Engineer: The target is a lysophospholipid acyltransferase family protein from Bacteroidia, possibly one domain of it, and the binder is a nanobody.

Target sequence: MIKARHHWLYLGFFGLFIRLLMKMQFRRISIHGSVKATGKSLLVIGNHFSWWDGFFALVIRKKVFGRKLHVMILEEELSKRPFLARMGAFSIKKNSRSAVESLNYAAALLNDPGNMVLLFPQGKFQSHHQHPLTFEKGWLRIPQKAEGPFQVVFMAYLTDYFAHPKPELSVYIANFVPPENFENKDFEDAYNAFLHHCIQQQNLKA

Starting nanobody: EVQLVESGGGVVQPGGSLRLSCVASRIDISDKIMAWYRQTPGNQRDWLATIVGQTGKSYADSVKGRFTVSRDNAKNTVYLQMNSLRPEDTALYYCRDQNDNYWGQGTLVTVSS

Predicted complex (target, then binder):
Amino acid sequence: MIKARHHWLYLGFFGLFIRLLMKMQFRRISIHGSVKATGKSLLVIGNHFSWWDGFFALVIRKKVFGRKLHVMILEEELSKRPFLARMGAFSIKKNSRSAVESLNYAAALLNDPGNMVLLFPQGKFQSHHQHPLTFEKGWLRIPQKAEGPFQVVFMAYLTDYFAHPKPELSVYIANFVPPENFENKDFEDAYNAFLHHCIQQQNLKA
Amino acid sequence: EVQLVESGGGVVQPGGSLRLSCVASRIDISDKIMAWYRQTPGNQRDWLATIVGQTGKSYADSVKGRFTVSRDNAKNTVYLQMNSLRPEDTALYYCRDQNDNYWGQGTLVTVSS
Repeated sequence: MIKARHHWLYLGFFGLFIRLLMKMQFRRISIHGSVKATGKSLLVIGNHFSWWDGFFALVIRKKVFGRKLHVMILEEELSKRPFLARMGAFSIKKNSRSAVESLNYAAALLNDPGNMVLLFPQGKFQSHHQHPLTFEKGWLRIPQKAEGPFQVVFMAYLTDYFAHPKPELSVYIANFVPPENFENKDFEDAYNAFLHHCIQQQNLKA
Repeated sequence: EVQLVESGGGVVQPGGSLRLSCVASRIDISDKIMAWYRQTPGNQRDWLATIVGQTGKSYADSVKGRFTVSRDNAKNTVYLQMNSLRPEDTALYYCRDQNDNYWGQGTLVTVSS
């Protein structure tokens, strides 16, 4: 697996670059909700529609999350773009023995309250409006293996034009406390209810 | 202090219906992820249904099609409509705020002849 190897020069340069790209791509970025302040590390569960979605979080990280970003992506994608490891990407190889190593690495990151781990449990790209999402079960090892306290945050990216030439990016944030002895269904079903709600909030904006 | 108070439990025959209510106090639940759980003796709590806003709903396979979760934000209340009840639905039913980890005390539902 490829591990995250944060580098402040890469973060500075590509952070600015991604911010400029987002300003060129989107008319507006709106944030709905906030992360509850608990002093714990963050496990952030997001929806996914492209390989670089995880790095929208880099642009909003300081204001919204306040943690060092770690993003789990497919090893074949990270191998093509190794500089992403310098910005906090780490790899997972699906349907491989090494996937367990990646999940354990992610769980160990949660032991440091200064860290956040962003992942997309659906494991594949889907339309922003596709619903409900199906979570792959393997990711559950991350919260099960984490030894330190962590906080779960739901995040949803939704885009709409609202009759403008450039789209708006809406980012929805909700805090979630998994029950004791949680299962995949506790997260999947709560996230899908959250996502459905966010989609309806977008419809009301129109 | 924050309280979630369940009510509407009781004894009902198989095939019957009940509506459970969960009234929150000292917390506004209108923007919360609210859920229903149940527990049988000697077992862990089982998730049944989740509601976010008015329309974001999910159900466990065991209750899908029989149970419906809803809310009335003006009354700060979440409901669980239970239809086609079976003896295996006999349990203590709990309401939960999933954002803040508040639990109610539970209301007992008994399904028997």

Where does the nanobody sit?

Analyst: Mainly on the target's stretch from Ala174 to Gln200, which runs from a strand through a loop into a helical region, with Lys36 alongside. The nanobody's CDR3 follows the loop, CDR2 faces the helical region, and CDR1 and the framework add contacts. Numbering is sequential along each chain, not an antibody scheme. Every structure and effect on binding here is computed rather than measured.

Engineer: What happens in the first trial, Val52 to Gln in CDR2?

Analyst: It ranks worse than the start. Val52 rests against the target's Ala193, Phe194 and His197, while the variant has no reliable pose. A longer, polar side chain probably suits this largely hydrophobic patch poorly.

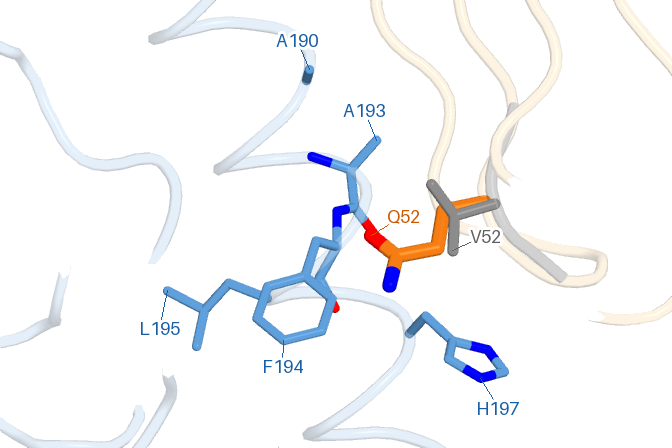
Val52 to Gln on the earlier pose, with the old side chain gray, the new one orange, and target residues including Ala193, Phe194 and His197 blue. These views use one predicted model apiece and draw its polar contacts as dashes; the text counts only contacts that most of the models share.

Engineer: And Arg96 to Phe with Asn99 to Asp, both in CDR3?

Analyst: Computed binding goes down. Arg96 and Asn99 hydrogen-bond to the target backbone at Val177 and Asn175, respectively. Neither new side chain can donate such a bond, which may matter, but the variant's placement is uncertain and the effects can't be separated.

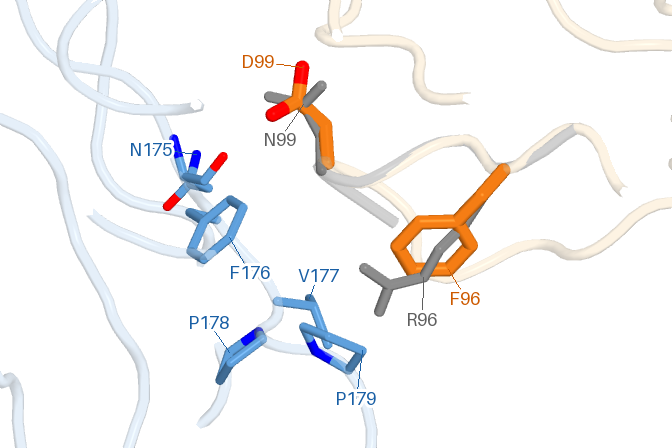
Arg96 to Phe and Asn99 to Asp on the earlier pose, beside target Asn175 through Pro179.

Engineer: What about Lys57 to Trp in CDR2, with Arg96 to Ala?

Analyst: That ranks worse than the start. Lys57 only grazes the target's Ala193, whereas Arg96 lies against Pro179 besides making its hydrogen bond. With no dependable new pose, either the added bulk or the missing arginine could be responsible.

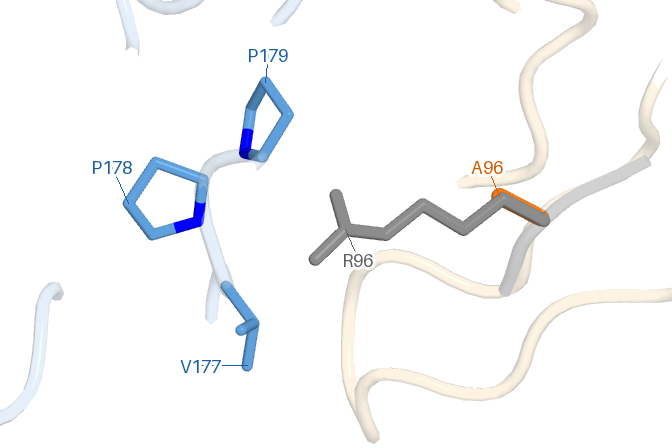
Arg96 to Ala beside target Val177, Pro178 and Pro179.

Engineer: How does Thr55 to Gln in CDR2 fare with Gln98 to Val in CDR3?

Analyst: Computed binding drops. Thr55's backbone hydrogen-bonds to the target's His196, while Gln98 leans on Phe176 and pairs backbone to backbone with Val177. Backbone bonds could survive these replacements in principle, but the variant isn't placed convincingly, so the cause stays open.

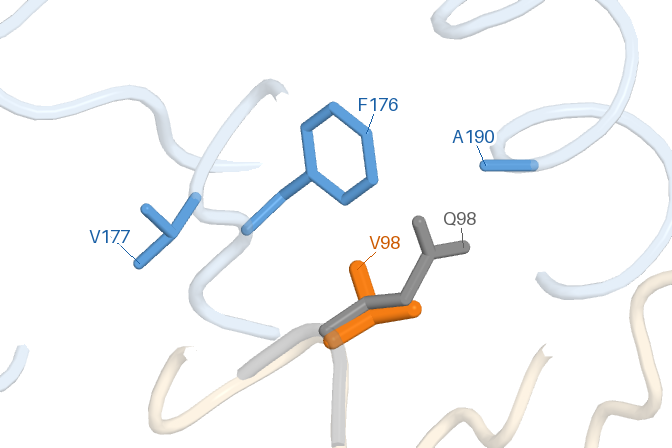
Gln98 to Val on the earlier pose, near target Phe176, Val177 and Ala190.

Engineer: And Asn99 to Thr with Asn101 to Asp, in CDR3?

Analyst: This ranks far better and becomes the running best. Thr99 gives up the hydrogen bond to the target's Asn175 and only brushes the surface, while Asp101 keeps the contact with Val177. The nanobody's Arg96 gains a hydrogen bond to the target backbone at Pro178. CDR3 may settle more favorably, but the contacts hardly explain so large a gain, and neither replacement can take sole credit.

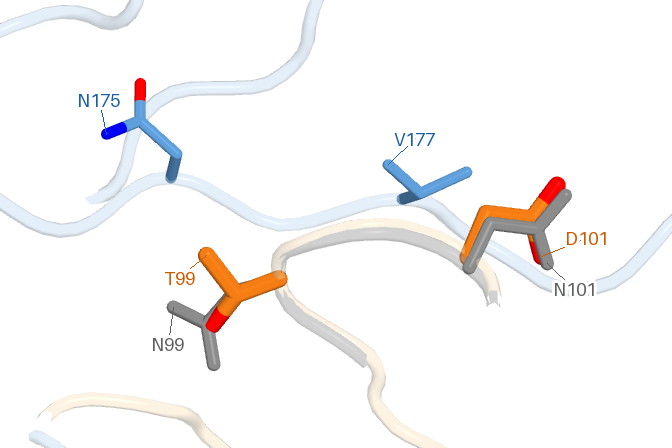
Asn99 to Thr and Asn101 to Asp beside target Asn175 and Val177.

Engineer: From there, what about Ser58 to Ala in CDR2, with Gln98 to Phe?

Analyst: Computed binding falls sharply, and no trustworthy pose emerges. Ser58 touches the target's Asp189 and hydrogen-bonds to its backbone. Alanine lacks that hydroxyl, and a ring at 98 might crowd the target's Phe176; either could contribute.

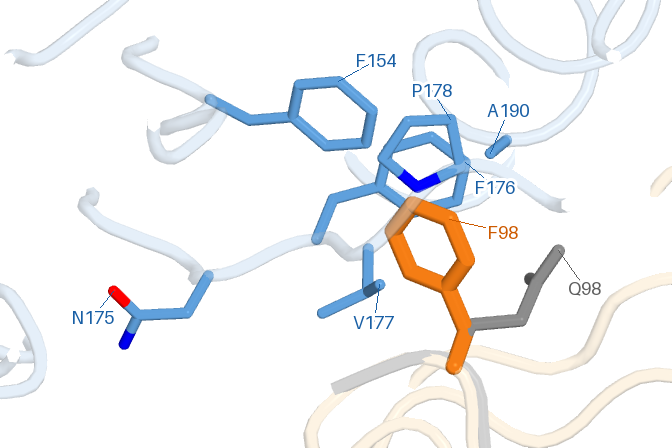
Gln98 to Phe on the earlier pose, near target Phe154, Phe176 and Val177.

Engineer: What does Ser58 to Tyr do alone?

Analyst: It ranks far worse, with the complex poorly defined. Serine fits closely against the target's Asp189, where there is probably too little room for an aromatic ring.

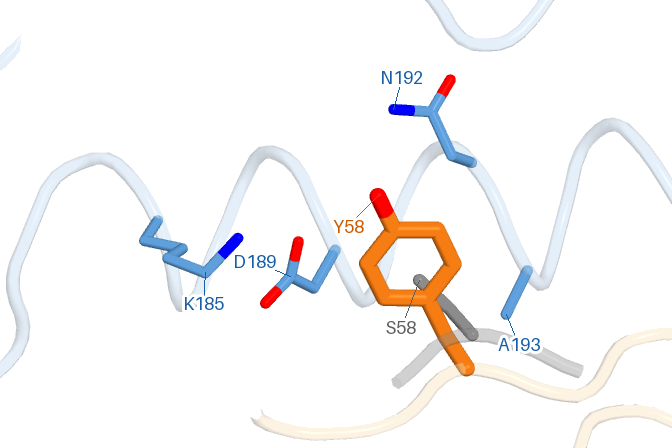
Ser58 to Tyr near target Lys185, Asp189 and Ala193.

Engineer: And Val52 to Gln with Asp101 to Val?

Analyst: Computed binding goes down steeply, leaving no reliable pose. Glutamine at 52 is already unfavorable alone in the starting design, so this trial can't tell us how valine at 101 suits the target's Val177.

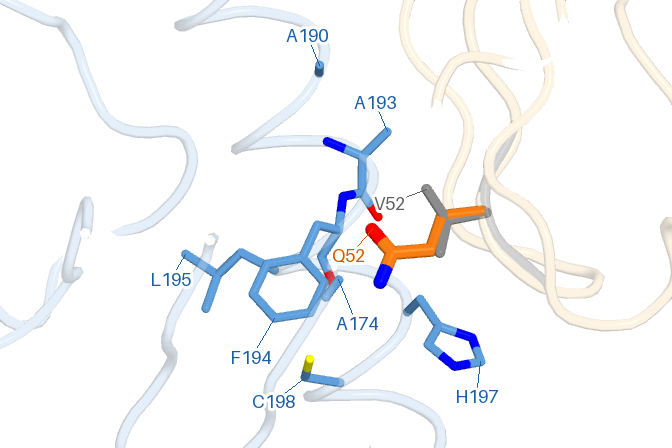
Val52 to Gln on the earlier pose, facing target Ala193, Phe194 and His197.

Engineer: How about Gln98 to Glu?

Analyst: It ranks far worse and can't be placed with confidence. Glutamate has nearly glutamine's shape, but carries a charge and lacks its side-chain hydrogen-bond donor. That likely sits badly beside the target's Phe176 and the backbone carbonyl of Val177.

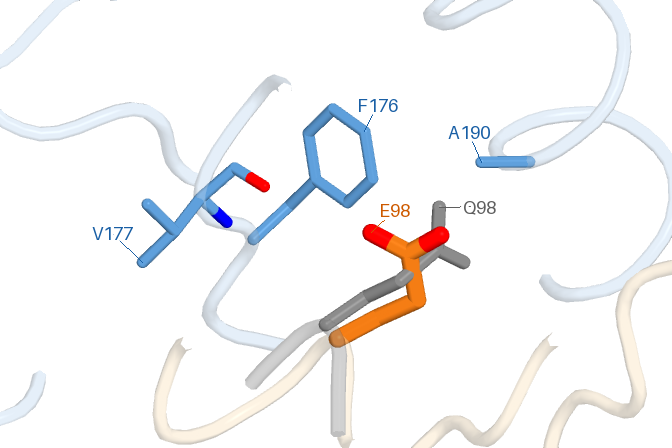
Gln98 to Glu on the earlier pose, beside target Phe176 and Val177.

Engineer: What about Thr50 to Met, in CDR2?

Analyst: Computed binding goes up, and Met50 joins the running best. Threonine touches the target's Ala193, whereas methionine reaches Phe176 and Ala190, plausibly filling hydrophobic space with its longer, flexible chain. The nanobody's Ile33 shifts from the target's Phe154 to Phe176, and Gln98 gains a side-chain hydrogen bond to the Val177 backbone as Arg96 loses its own.

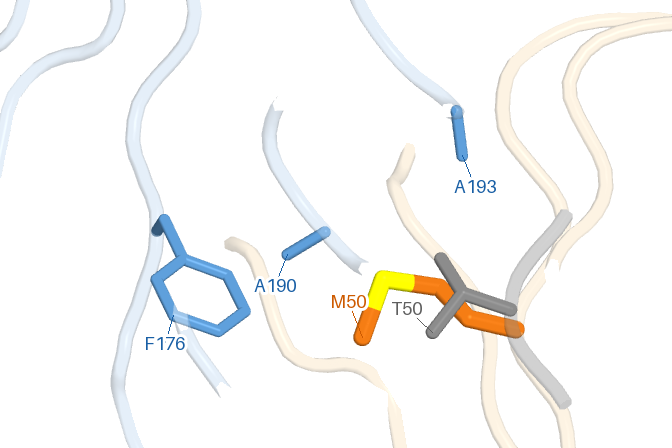
Thr50 to Met among target Phe176, Ala190 and Ala193.

Engineer: And Ile33 to Met, in CDR1?

Analyst: The ranking is about unchanged, so Ile33 stays. Isoleucine contacts the target's Phe176, and methionine adds Phe154 and Phe194. Touching more of this aromatic cluster brings no evident benefit.

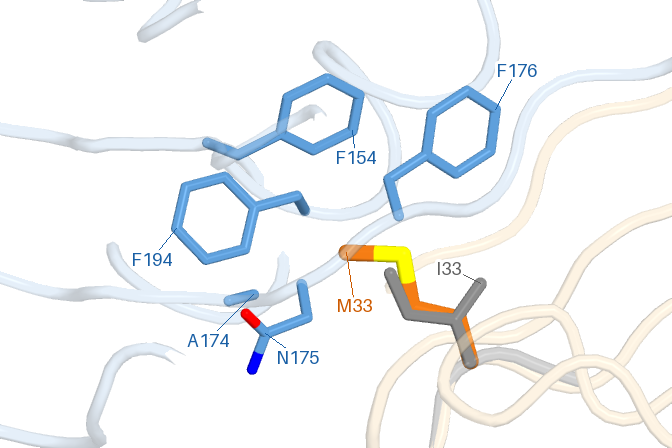
Ile33 to Met among target Phe154, Phe176 and Phe194.

Engineer: What comes of Gln98 to Ala with Asp100 to Arg, in CDR3?

Analyst: The pair ranks far worse. Ala98 retains the contact with the target's Phe176 and the backbone pairing with Val177, but loses the side-chain hydrogen bond. Asp100's salt bridge to the target's Lys36 gives way to a glancing contact between positive residues. Both losses are plausible causes, and contacts gained by the nanobody's Ile33, Arg96 and Thr99 don't compensate.

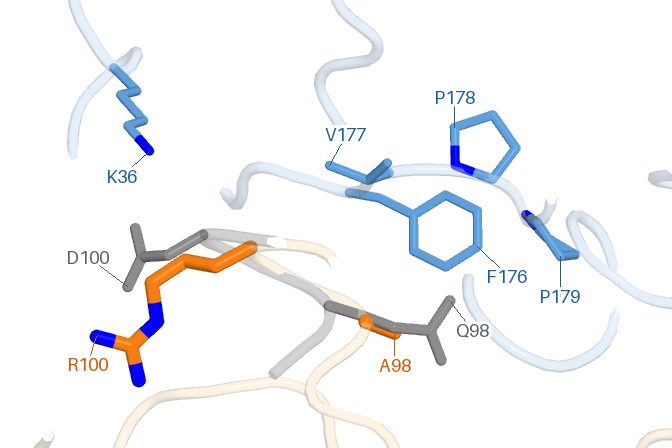
Gln98 to Ala and Asp100 to Arg near target Lys36, Phe176 and Val177.

Engineer: And Gly53 to His, in CDR2?

Analyst: Computed binding drops a long way. Glycine just skims the target's His197, and the variant has no settled pose. A ring may not fit, or the loop may need glycine's backbone freedom.

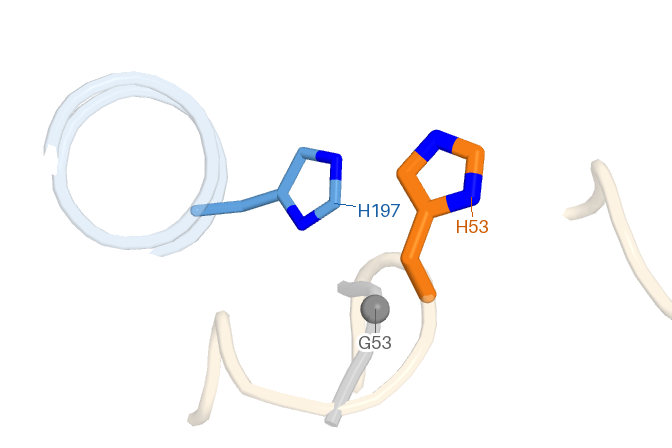
Gly53 to His beside target His197.

Engineer: How does Ser58 to Thr fare?

Analyst: It ranks better and is carried forward. Threonine stays against the target's Asp189 without serine's hydrogen bond. The nanobody's Trp47 also loses contact with Asp189, and Thr55 its bond to His196. The extra methyl may improve the fit, but the contacts don't explain the gain.

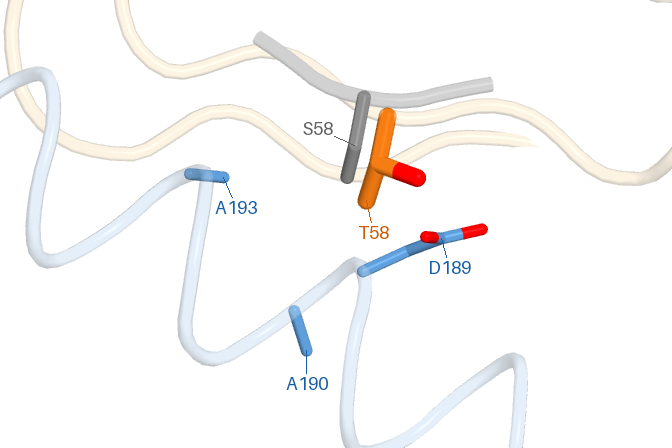
Ser58 to Thr near target Asp189, Ala190 and Ala193.

Engineer: What about Gly53 to Gln?

Analyst: That ranks worse than the running best. Glutamine makes fuller contact with the target's His197 than glycine does, so the cost may lie in the loop's shape.

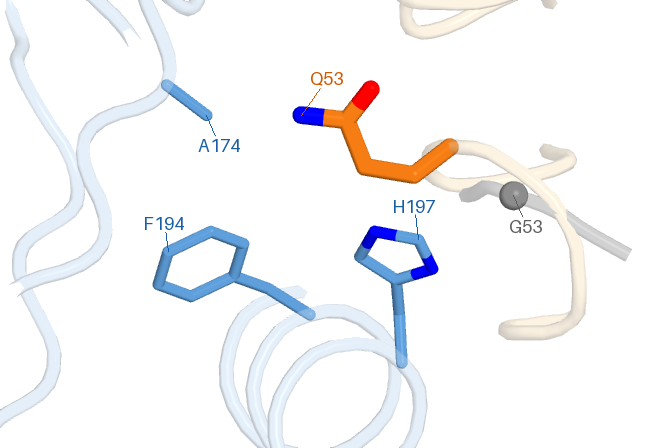
Gly53 to Gln near target Ala174, Phe194 and His197.

Engineer: And Asp101 to Arg?

Analyst: Computed binding goes down heavily. Aspartate rests on the target's Val177, while the arginine variant has no credible placement. Reversed charge or greater length could disturb CDR3, though there is no salt bridge to the target here to lose.

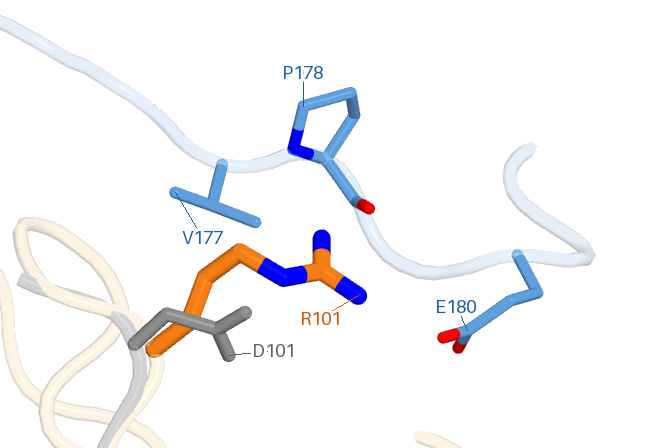
Asp101 to Arg on the earlier pose, near target Val177, Pro178 and Glu180.

Engineer: What does Gly53 to Ala do?

Analyst: It ranks far worse, and its pose is uncertain. Even a methyl is unfavorable beside the target's His197, yet the larger glutamine costs less. That suggests a need for glycine's backbone geometry more than a simple size limit.

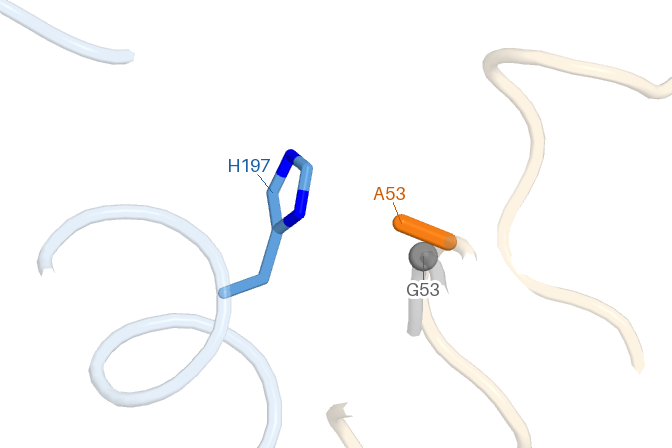
Gly53 to Ala beside target His197.

Engineer: And Ile33 to Val with Thr55 to Gln?

Analyst: Computed binding falls greatly. In the running best, Ile33 meets the target's Phe176 and Thr55 meets Gln200. Shortening one or lengthening the other could spoil the fit, but there is no reliable pose, and neither replacement is tested alone.

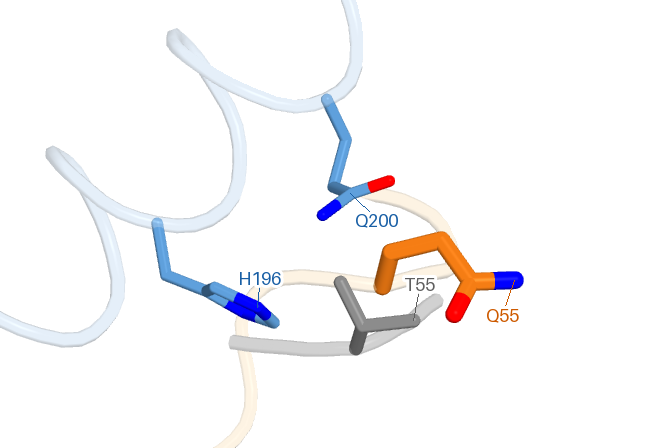
Thr55 to Gln near target His196 and Gln200.

Engineer: Which design is best overall?

Analyst: The one combining Thr50 to Met, Ser58 to Thr, Asn99 to Thr and Asn101 to Asp. It ranks far better than the start and has a confidently predicted interface.

Final sequence: EVQLVESGGGVVQPGGSLRLSCVASRIDISDKIMAWYRQTPGNQRDWLAMIVGQTGKTYADSVKGRFTVSRDNAKNTVYLQMNSLRPEDTALYYCRDQTDDYWGQGTLVTVSS

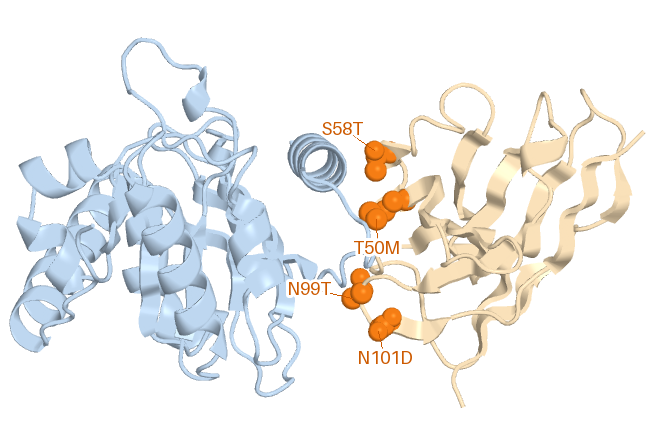
The final complex, with the target pale blue, the nanobody pale orange, and side chains that differ from the start as orange spheres.

Engineer: So what does this target want from a binder?

Analyst: The predictions favor a hydrophobic center, with the nanobody's Ile33 and Met50 on the target's Phe176, and Val52 against Ala193, Phe194 and His197. Methionine serves about equally at 33. Nearby, they favor glycine at 53 and a compact threonine at 58.

In CDR3, they favor a neutral Gln98 bonded to the target's Val177 backbone, along with Thr99 and Asp101 as a pair. In the final model, Thr99 hydrogen-bonds to the target's Asn175 backbone and Asp100 keeps its salt bridge to Lys36. The framework's Tyr37 and Trp47 cover the target's Pro179, Gln44 bonds to Asn181, and Asp61 pairs with Lys185, though no trial tests those positions.

They disfavor glutamine at 52, alanine, glutamine or histidine at 53, tyrosine at 58, glutamate at 98 and arginine at 101. Extra contacts alone are no reason to expect stronger binding.